# Mutating a minibinder against isochorismatase hydrolase

The target is isochorismatase hydrolase from Novosphingobium sp. Rr 2-17.

Target sequence: MARRVIVVVDLQNDYFPGGKLPLWNVDTASGNAARVIARAREEGTPVVHIRHEFPGPDAPFFVANTDGARIHASVLPLADERVILKHYPNSFRDTDLREVLDGHGPQEVFILGAMTHMCIDATARAAADFGYNVLVLHDACATLDVTFGEHVVAAPQVQAAFLGALANGYARLQSADDFLAAKTLDRAETP

Starting binder sequence: GAEDYTREELIAEIRKFKAAFKAAGDDPEARAELDAYNKRLLDSVLANKSGVTIYEYVSILAQ

Folding the sequences together gives this model.
């Protein structure tokens, strides 16, 4: 049984500069994600990747078989890491994610990626409701400005509001540095 | 850029885009113009003045 599992959500090329929907903070979030993933691999912590697609070639982004839908080069999966395709914000909906996580039996599930107010929020709440002990790596998440009526909420404030709401009943928050400082060496501790 | 569409106007624009996309085939100039049109529609949806959501937009395209 793994003590930790890392769930990397939707770090795909359309969210990066030059893509169809570039996000605030995405390069920083991806850099932190890469550091977390590298440490997870060193320690034998499973990494599960989520990739989103919208149906049809006329979708506005994340179109199947386009560069925009590919996972970004900074966080590419290894051959032995699951890549789960989803079509809704909740990464569990109509996917094998629950079965994959339960196969690892994690004490902690770490969620990171994009977008903070959408797929991260939906996935973290669903995971908590299923009974997983959820952590969100707050500086490995990215989002964008959100509008309601005449109100425009800037991306940094969107980030803070949604993470603050998650922390109030669904997930603990950690930085990438806090994750890296913690020791989980299940395989390294067993020569 | 975003446009100030009503809900009904934006739904109509998405349907016009879908029909134009279907009609265009593989013509590179038509595809470039359609990509720009699709970007304007996406921006208008994300501006959230019309009441059309991203998932409704995608659902209309899939119909």
């Amino acid at each position: 049984m793994a003590r930790r599992v890392i769930v990397v959500v939707d770090l795909q090329n359309d969210y990066f500069p030059g893509g169809k929907l570039p996000l605030w903070n995405v390069d920083t979030a991806s850099g932190n994600a890469a550091r977390v993933i590298a440490r997870a691999r060193e320690e034998g912590t499973p990494v599960v990747h989520i990739r989103h697609e919208f149906p049809g070639p006329d979708a506005p982004f994340f179109v199947a078989n386009t560069d925009g839908a590919r996972i970004h080069a900074s966080v590419l999966p290894l051959a032995d890491e699951r890549v789960i395709l989803k079509h809704y914000p909740n990464s569990f909906r109509d996917t094998d994610l629950r079965e994959v996580l339960d196969g690892h039996g994690p004490q902690e599930v770490f969620i990171l990626g994009a977008m903070t107010h959408m797929c991260i929020d939906a996935t973290a709440r669903a995971a908590a409701d299923f009974g997983y002990n959820v952590l969100v790596l707050h500086d490995a998440c990215a989002t964008l400005d959100v509008t309601f009526g005449e109100h425009v909420v800037a991306a940094p404030q969107v980030q803070a509001a949604f993470l603050g709401a998650l922390a109030n009943g669904y997930a603990r928050l950690q930085s990438a540095d806090d994750f890296l400082a913690a020791k989980t060496l299940d395989r390294a501790e067993t020569p | 850029g975003a446009e100030d569409y009503t809900r009904e106007e934006l739904i109509a624009e998405i349907r016009k885009f879908k029909a134009a996309f279907k009609a265009a085939g593989d013509d590179p100039e038509a595809r470039a113009e359609l990509d720009a049109y699709n970007k304007r529609l996406l921006d208008s949806v994300l501006a959230n003045k019309s009441g059309v959501t991203i998932y409704e937009y995608v659902s209309i395209l899939a119909q």

Every verdict on binding is a prediction drawn from a modeled interface, so structures and outcomes alike are computed rather than measured.

## 1. Mutant F17Y

Problem: Is F17Y, in the binder's helix 1, expected to enhance or reduce affinity?

Solution: It is expected to do neither. F17 packs against target D58. Tyrosine keeps that contact and adds a hydrogen bond to the D58 backbone, while binder I54 settles against target F61. The additions bring no clear gain, so the starting design remains the current lead.

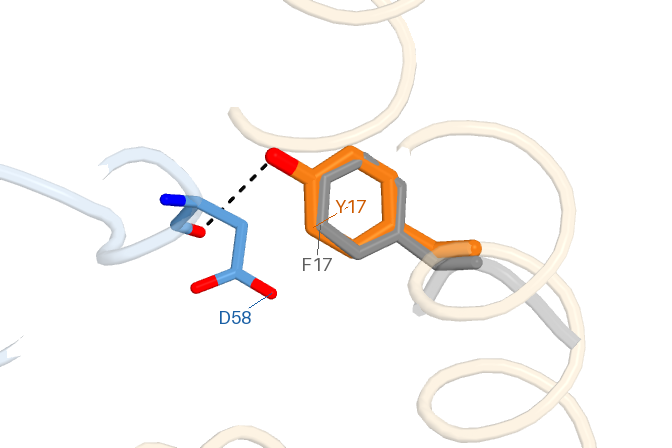
F17Y beside target D58, with the old side chain gray, the new one orange and the target's residues blue. Throughout, dashed lines are the polar contacts of just the one model drawn; only those that persist from model to model count as bonds in the text.

## 2. Mutant D35G/Y57L

Problem: Is the binder predicted to be improved by D35G/Y57L?

Solution: It appears not; predicted binding worsens. Binder D35, in helix 2, only grazes target K20, while Y57, in helix 3, rests on target P60. The mutant cannot be placed reliably on the target. Glycine may loosen the helix, or leucine may cover the proline poorly, but the effects cannot be separated.

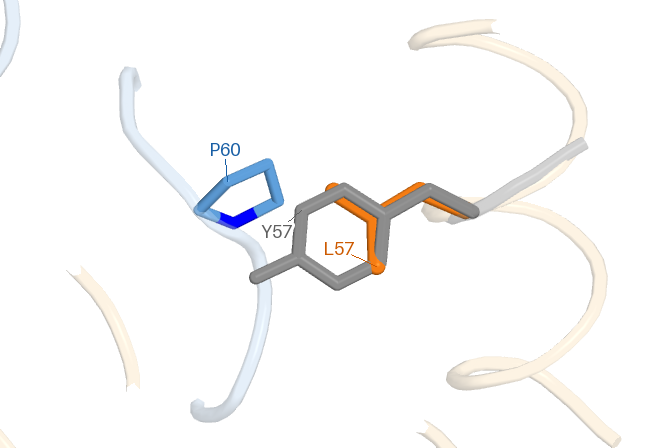
Y57L shown with target P60.

## 3. Mutant L46R

Problem: Is L46R predicted to be an improvement on the current lead?

Solution: No, it is a predicted step backward. Binder L46, in helix 2, makes a hydrophobic contact with target L21. With arginine, the modeled arrangement becomes uncertain. A long, charged side chain is probably a poor partner for leucine, especially near the positive target K20.

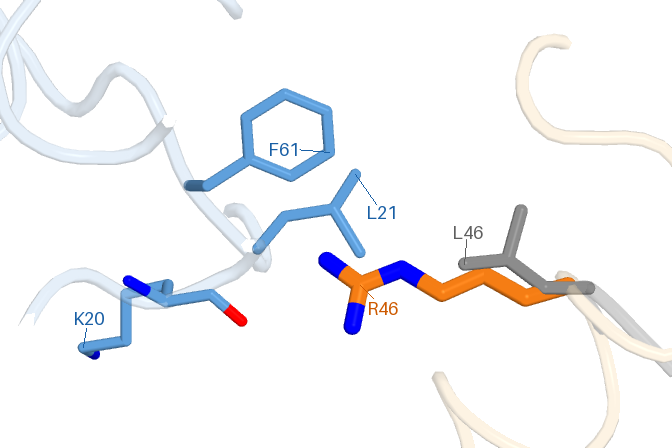
L46R overlaid on the earlier design's pose, with target K20, L21 and F61.

## 4. Mutant G25K/A30S

Problem: True or false: G25K/A30S and the current lead are predicted to bind about equally?

Solution: True. Binder position 25 lies in a loop and position 30 in helix 2. Neither touches the target steadily before or after mutation, which likely explains why added charge and polarity matter so little. The pair is not kept.

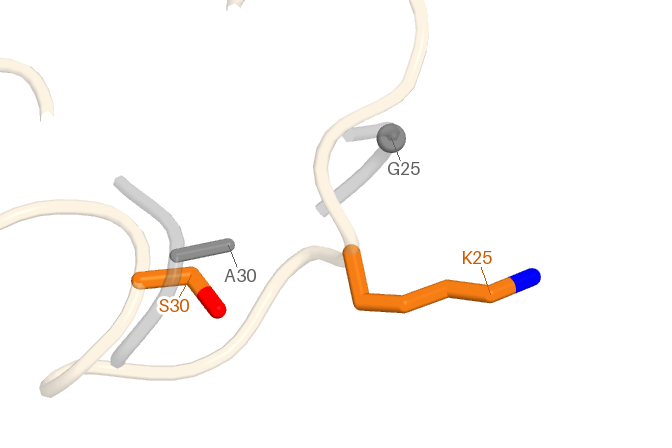
G25K and A30S, with no target residue close enough to be drawn.

## 5. Mutant I54R

Problem: Is the binder predicted to be worse after I54R than the current lead?

Solution: Yes, it is predicted to bind worse. Binder I54, in helix 3, lightly brushes target F54, P60 and F61. The arginine mutant has no dependable placement. Even a lightly engaged position may resist a charge when its neighbors are nonpolar rings.

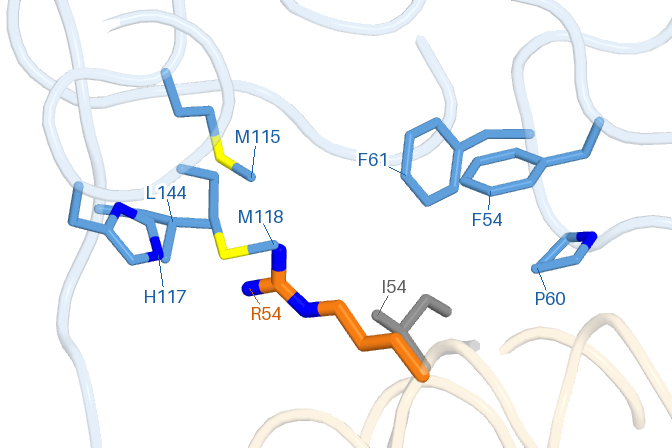
I54R overlaid on the earlier design's pose, with target residues including F54, P60, F61 and M118.

## 6. Mutant Y55W/V58A

Problem: What would you expect if Y55W/V58A were applied to the binder?

Solution: Expect weaker binding, most likely. In helix 3, binder Y55 packs against target F54 and P89, and V58 against target F54 and P55. The model cannot settle how the mutant docks. Tryptophan could crowd its site and alanine could leave a gap, though neither is tested alone.

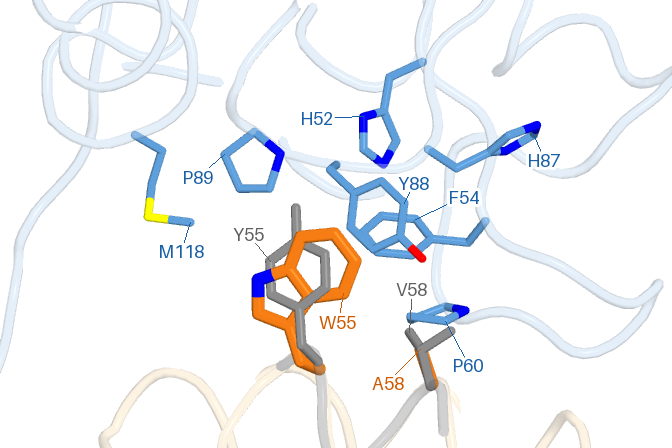
Y55W and V58A with target residues including H52, F54, P60 and P89.

## 7. Mutant Y55F/Y57R

Problem: Is Y55F/Y57R expected to enhance or reduce affinity?

Solution: It is expected to reduce it. Binder Y55, which lies against target F54 and P89, loses its hydroxyl, while the ring of Y57 on target P60 gives way to a charged chain. No trustworthy complex emerges. Arginine on proline is a plausible mismatch, but the lost hydroxyl may also matter.

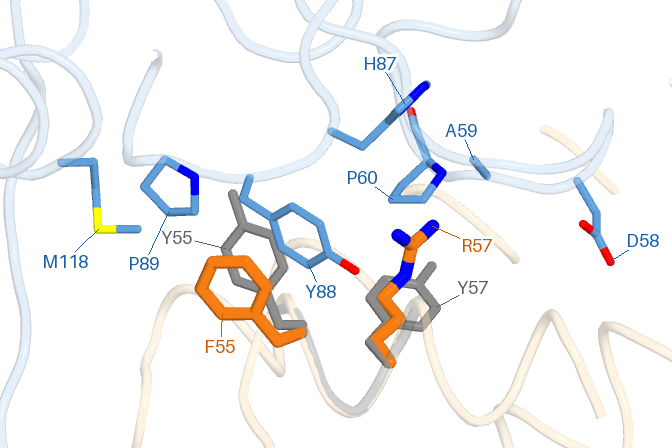
Y55F and Y57R overlaid on the earlier design's pose, with target residues including P60, Y88 and P89.

## 8. Mutant N48P

Problem: Is the binder predicted to be improved by N48P?

Solution: It appears not; predicted binding declines. Binder loop residue N48 touches target T147 and hydrogen-bonds to its backbone. With proline, the binder's position is in doubt. Proline cannot donate a hydrogen bond and restricts the loop's shape, and either could explain the loss.

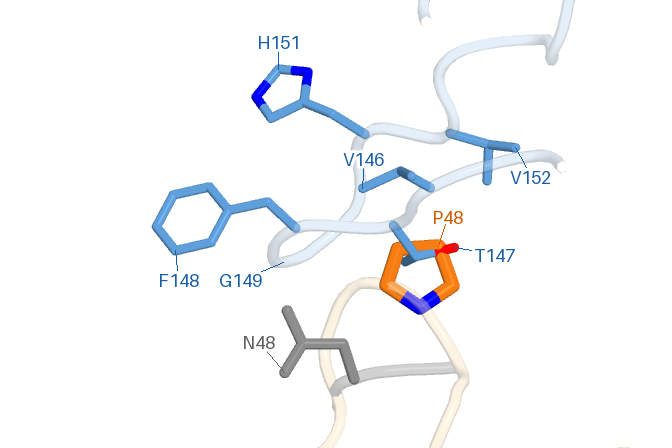
N48P overlaid on the earlier design's pose, with target residues including V146, T147 and F148.

## 9. Mutant Y57M

Problem: Is Y57M predicted to be an improvement on the current lead?

Solution: Yes, a predicted improvement, and it becomes the current lead. Methionine packs on target P60, as tyrosine did. Binder N38 moves its hydrogen bond from the backbone of target D58 to that of P60, and binder I54 gains packing against target F61. A flexible, nonpolar chain may fit the proline more closely and let neighboring residues settle.

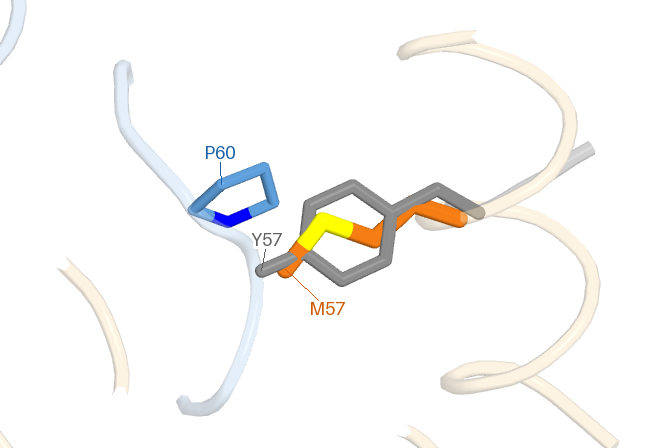
Y57M shown with target P60.

## 10. Mutant A32K/L46V

Problem: True or false: A32K/L46V and the current lead are predicted to bind about equally?

Solution: False; the mutant is predicted to bind better, and both mutations join the current lead. Binder position 32, in helix 2, makes no lasting target contact as either residue, while V46 preserves the packing on target L21. Binder L42 now reaches target K20, and N38 trades its hydrogen bond to the target P60 backbone for bonds to the D58 and A59 backbones. The smaller valine may let the helix sit closer, but neither mutation can be credited alone.

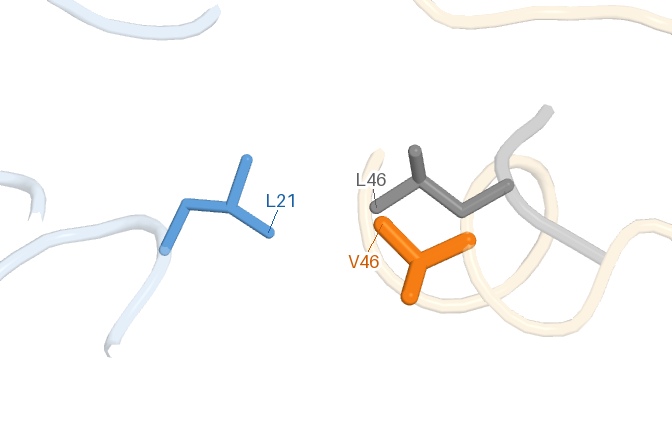
L46V shown with target L21.

## 11. Mutant F17V

Problem: Is the binder predicted to be worse after F17V than the current lead?

Solution: No, it is predicted to bind better, and F17V is carried forward. Valine gives up the ring's contact with target D58. Binder K18 and R31 now form salt bridges with D58, and R31 hydrogen-bonds to the target P57 backbone. Meanwhile, binder F21 leaves target P57, N38 loses its bond to A59, and Y55 leaves H52. Removing the ring probably opens the aspartate to positive partners, something tyrosine would not do.

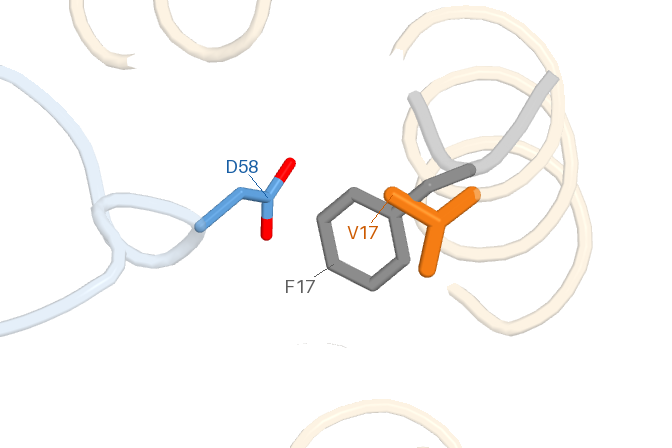
F17V shown with target D58.

## 12. Mutant M57Q

Problem: What would you expect if M57Q were applied to the binder?

Solution: Expect binding to weaken. Glutamine still packs on target P60, and binder N38 also comes to rest there, but binder L61 loses contact with target A59. Glutamine and methionine are similar in length, which suggests that the polar amide suits the proline ring less well. M57 stays.

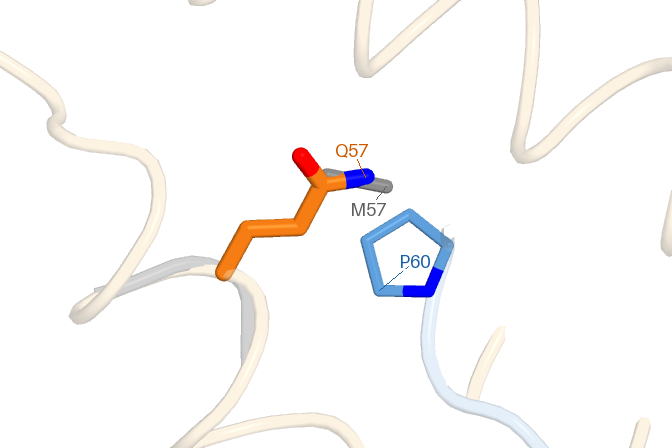
M57Q shown with target P60.

## 13. Mutant F21L/L42E

Problem: Is F21L/L42E expected to enhance or reduce affinity?

Solution: It is expected to reduce it greatly. Binder F21, in helix 1, lies against target D58, and L42, in helix 2, against target K20, P60 and F61. The mutant finds no convincing docking arrangement. Glutamate might pair with K20 but would put a charge against nonpolar rings. Losing the F21 ring may contribute too.

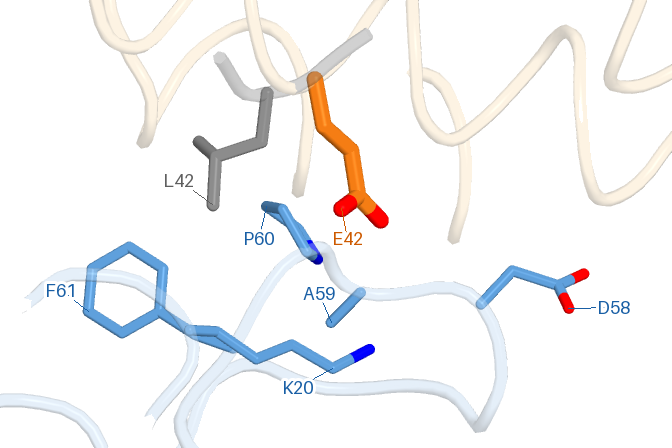
L42E with target K20, D58, A59, P60 and F61.

## 14. Mutant F21Y/V58F

Problem: Is the binder predicted to be improved by F21Y/V58F?

Solution: It appears not; predicted binding falls sharply. Binder F21, beside target D58, gains a hydroxyl, and V58, nestled among target F54, P55 and P60, becomes a bulky ring. The resulting complex is too uncertain to read contacts from. Crowding at position 58 is a reasonable guess, although F21Y cannot be cleared.

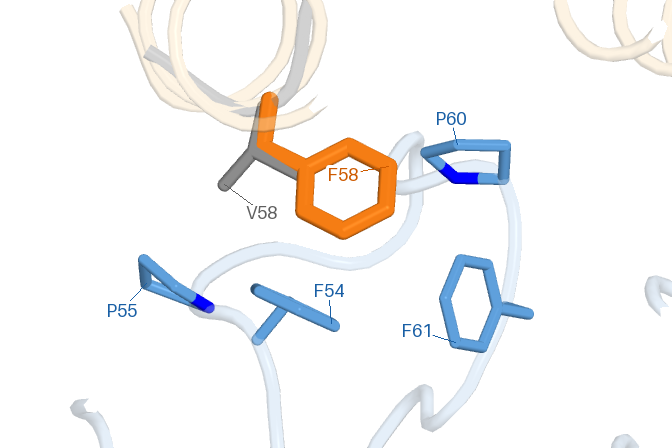
V58F with target F54, P55, P60 and F61.

## 15. Mutant L42I

Problem: Is L42I predicted to be an improvement on the current lead?

Solution: No, it is predicted to be a large step backward. Binder L42 fits against target K20, P60 and F61, and with isoleucine the model loses confidence in the placement. Both are hydrophobic and equal in size, so shape is the likely issue. Isoleucine branches nearer the backbone, which can alter its reach and is less favorable in a helix.

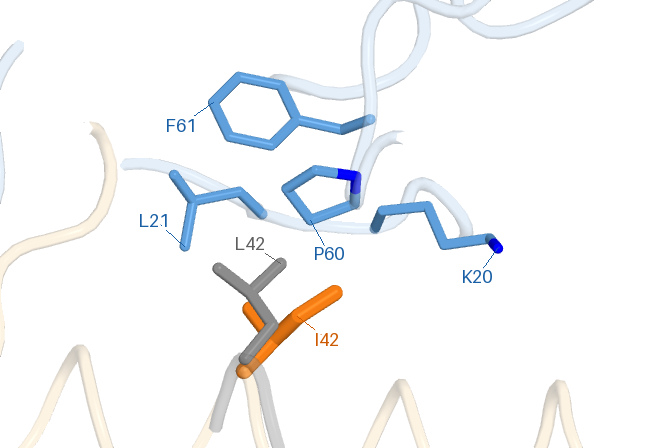
L42I with target K20, L21, P60 and F61.

## 16. Mutant M57T/V58I

Problem: True or false: M57T/V58I and the current lead are predicted to bind about equally?

Solution: False; the mutant is predicted to bind far worse. Binder M57 covers target P60, and V58 meets target F54, P55 and P60. No reliable binding mode is found after mutation. Threonine may be too short and polar, or isoleucine too large, and the pair leaves the cause open.

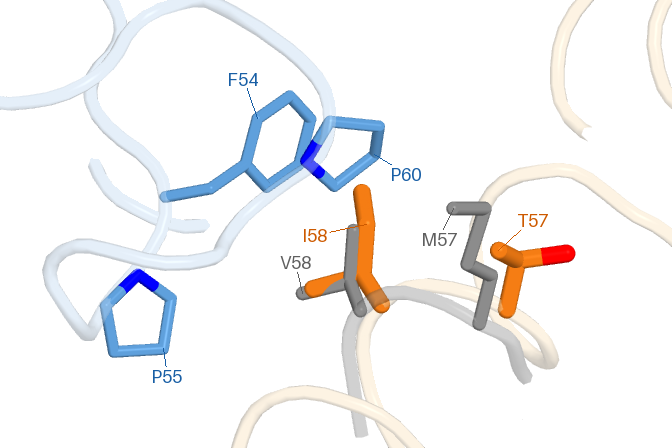
M57T and V58I with target F54, P55 and P60.

## 17. Mutant K49R

Problem: Is the binder predicted to be worse after K49R than the current lead?

Solution: No, it is predicted to bind about the same. Binder loop residue K49 only skims target T147, G149 and E150. Arginine packs against G149 and E150 and forms a salt bridge with E150. Water may compete for this pairing, but the contacts alone do not explain the lack of gain. K49 stays.

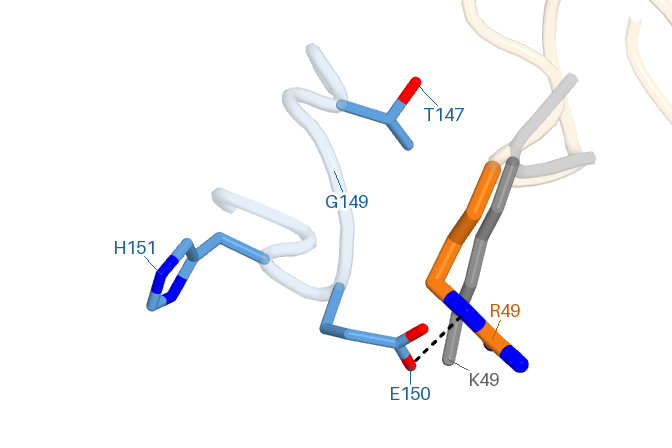
K49R with target T147, G149, E150 and H151.

## The final design and what the target wants

The best design carries F17V/A32K/L46V/Y57M and is predicted to bind far better than the starting design.

Final binder sequence: GAEDYTREELIAEIRKVKAAFKAAGDDPEARKELDAYNKRLLDSVVANKSGVTIYEMVSILAQ

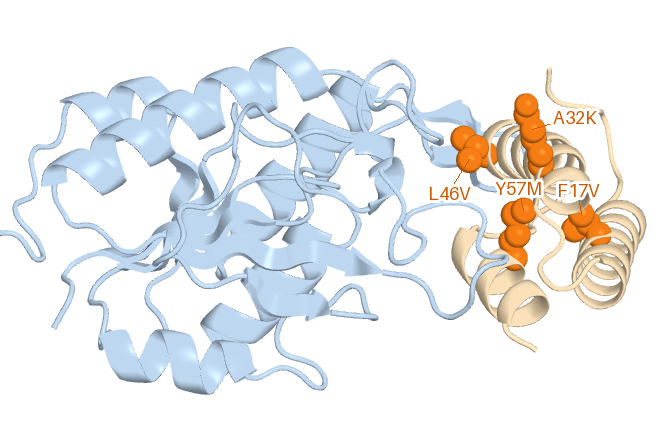
The whole final complex, with the target pale blue, the binder pale orange and side chains that differ from the start as orange spheres.

The predictions favor closely fitted, largely nonpolar side chains against the target's F54 to F61 loop. Binder position 42 wants leucine against target K20, P60 and F61. Position 57 does best with methionine on P60, and I54 suits F61. Binder Y55 meets target F54, P89 and M118, V58 meets F54, P55 and P60, and L61 and A62 extend the contact along the loop. Y55, V58 and F21 look worth keeping, though each is changed only in paired mutations.

Around target D58, the predictions favor positive partners at binder K18 and R31, a hydrogen bond from N38, packing from F21, and a small residue such as valine at 17. Position 46 accepts leucine or valine near target L21.

The predictions argue against arginine at binder 46 or 54, glutamine at 57, proline at 48, and even isoleucine at 42. An extra hydrogen bond or salt bridge, as in F17Y or K49R, does not by itself bring a predicted gain.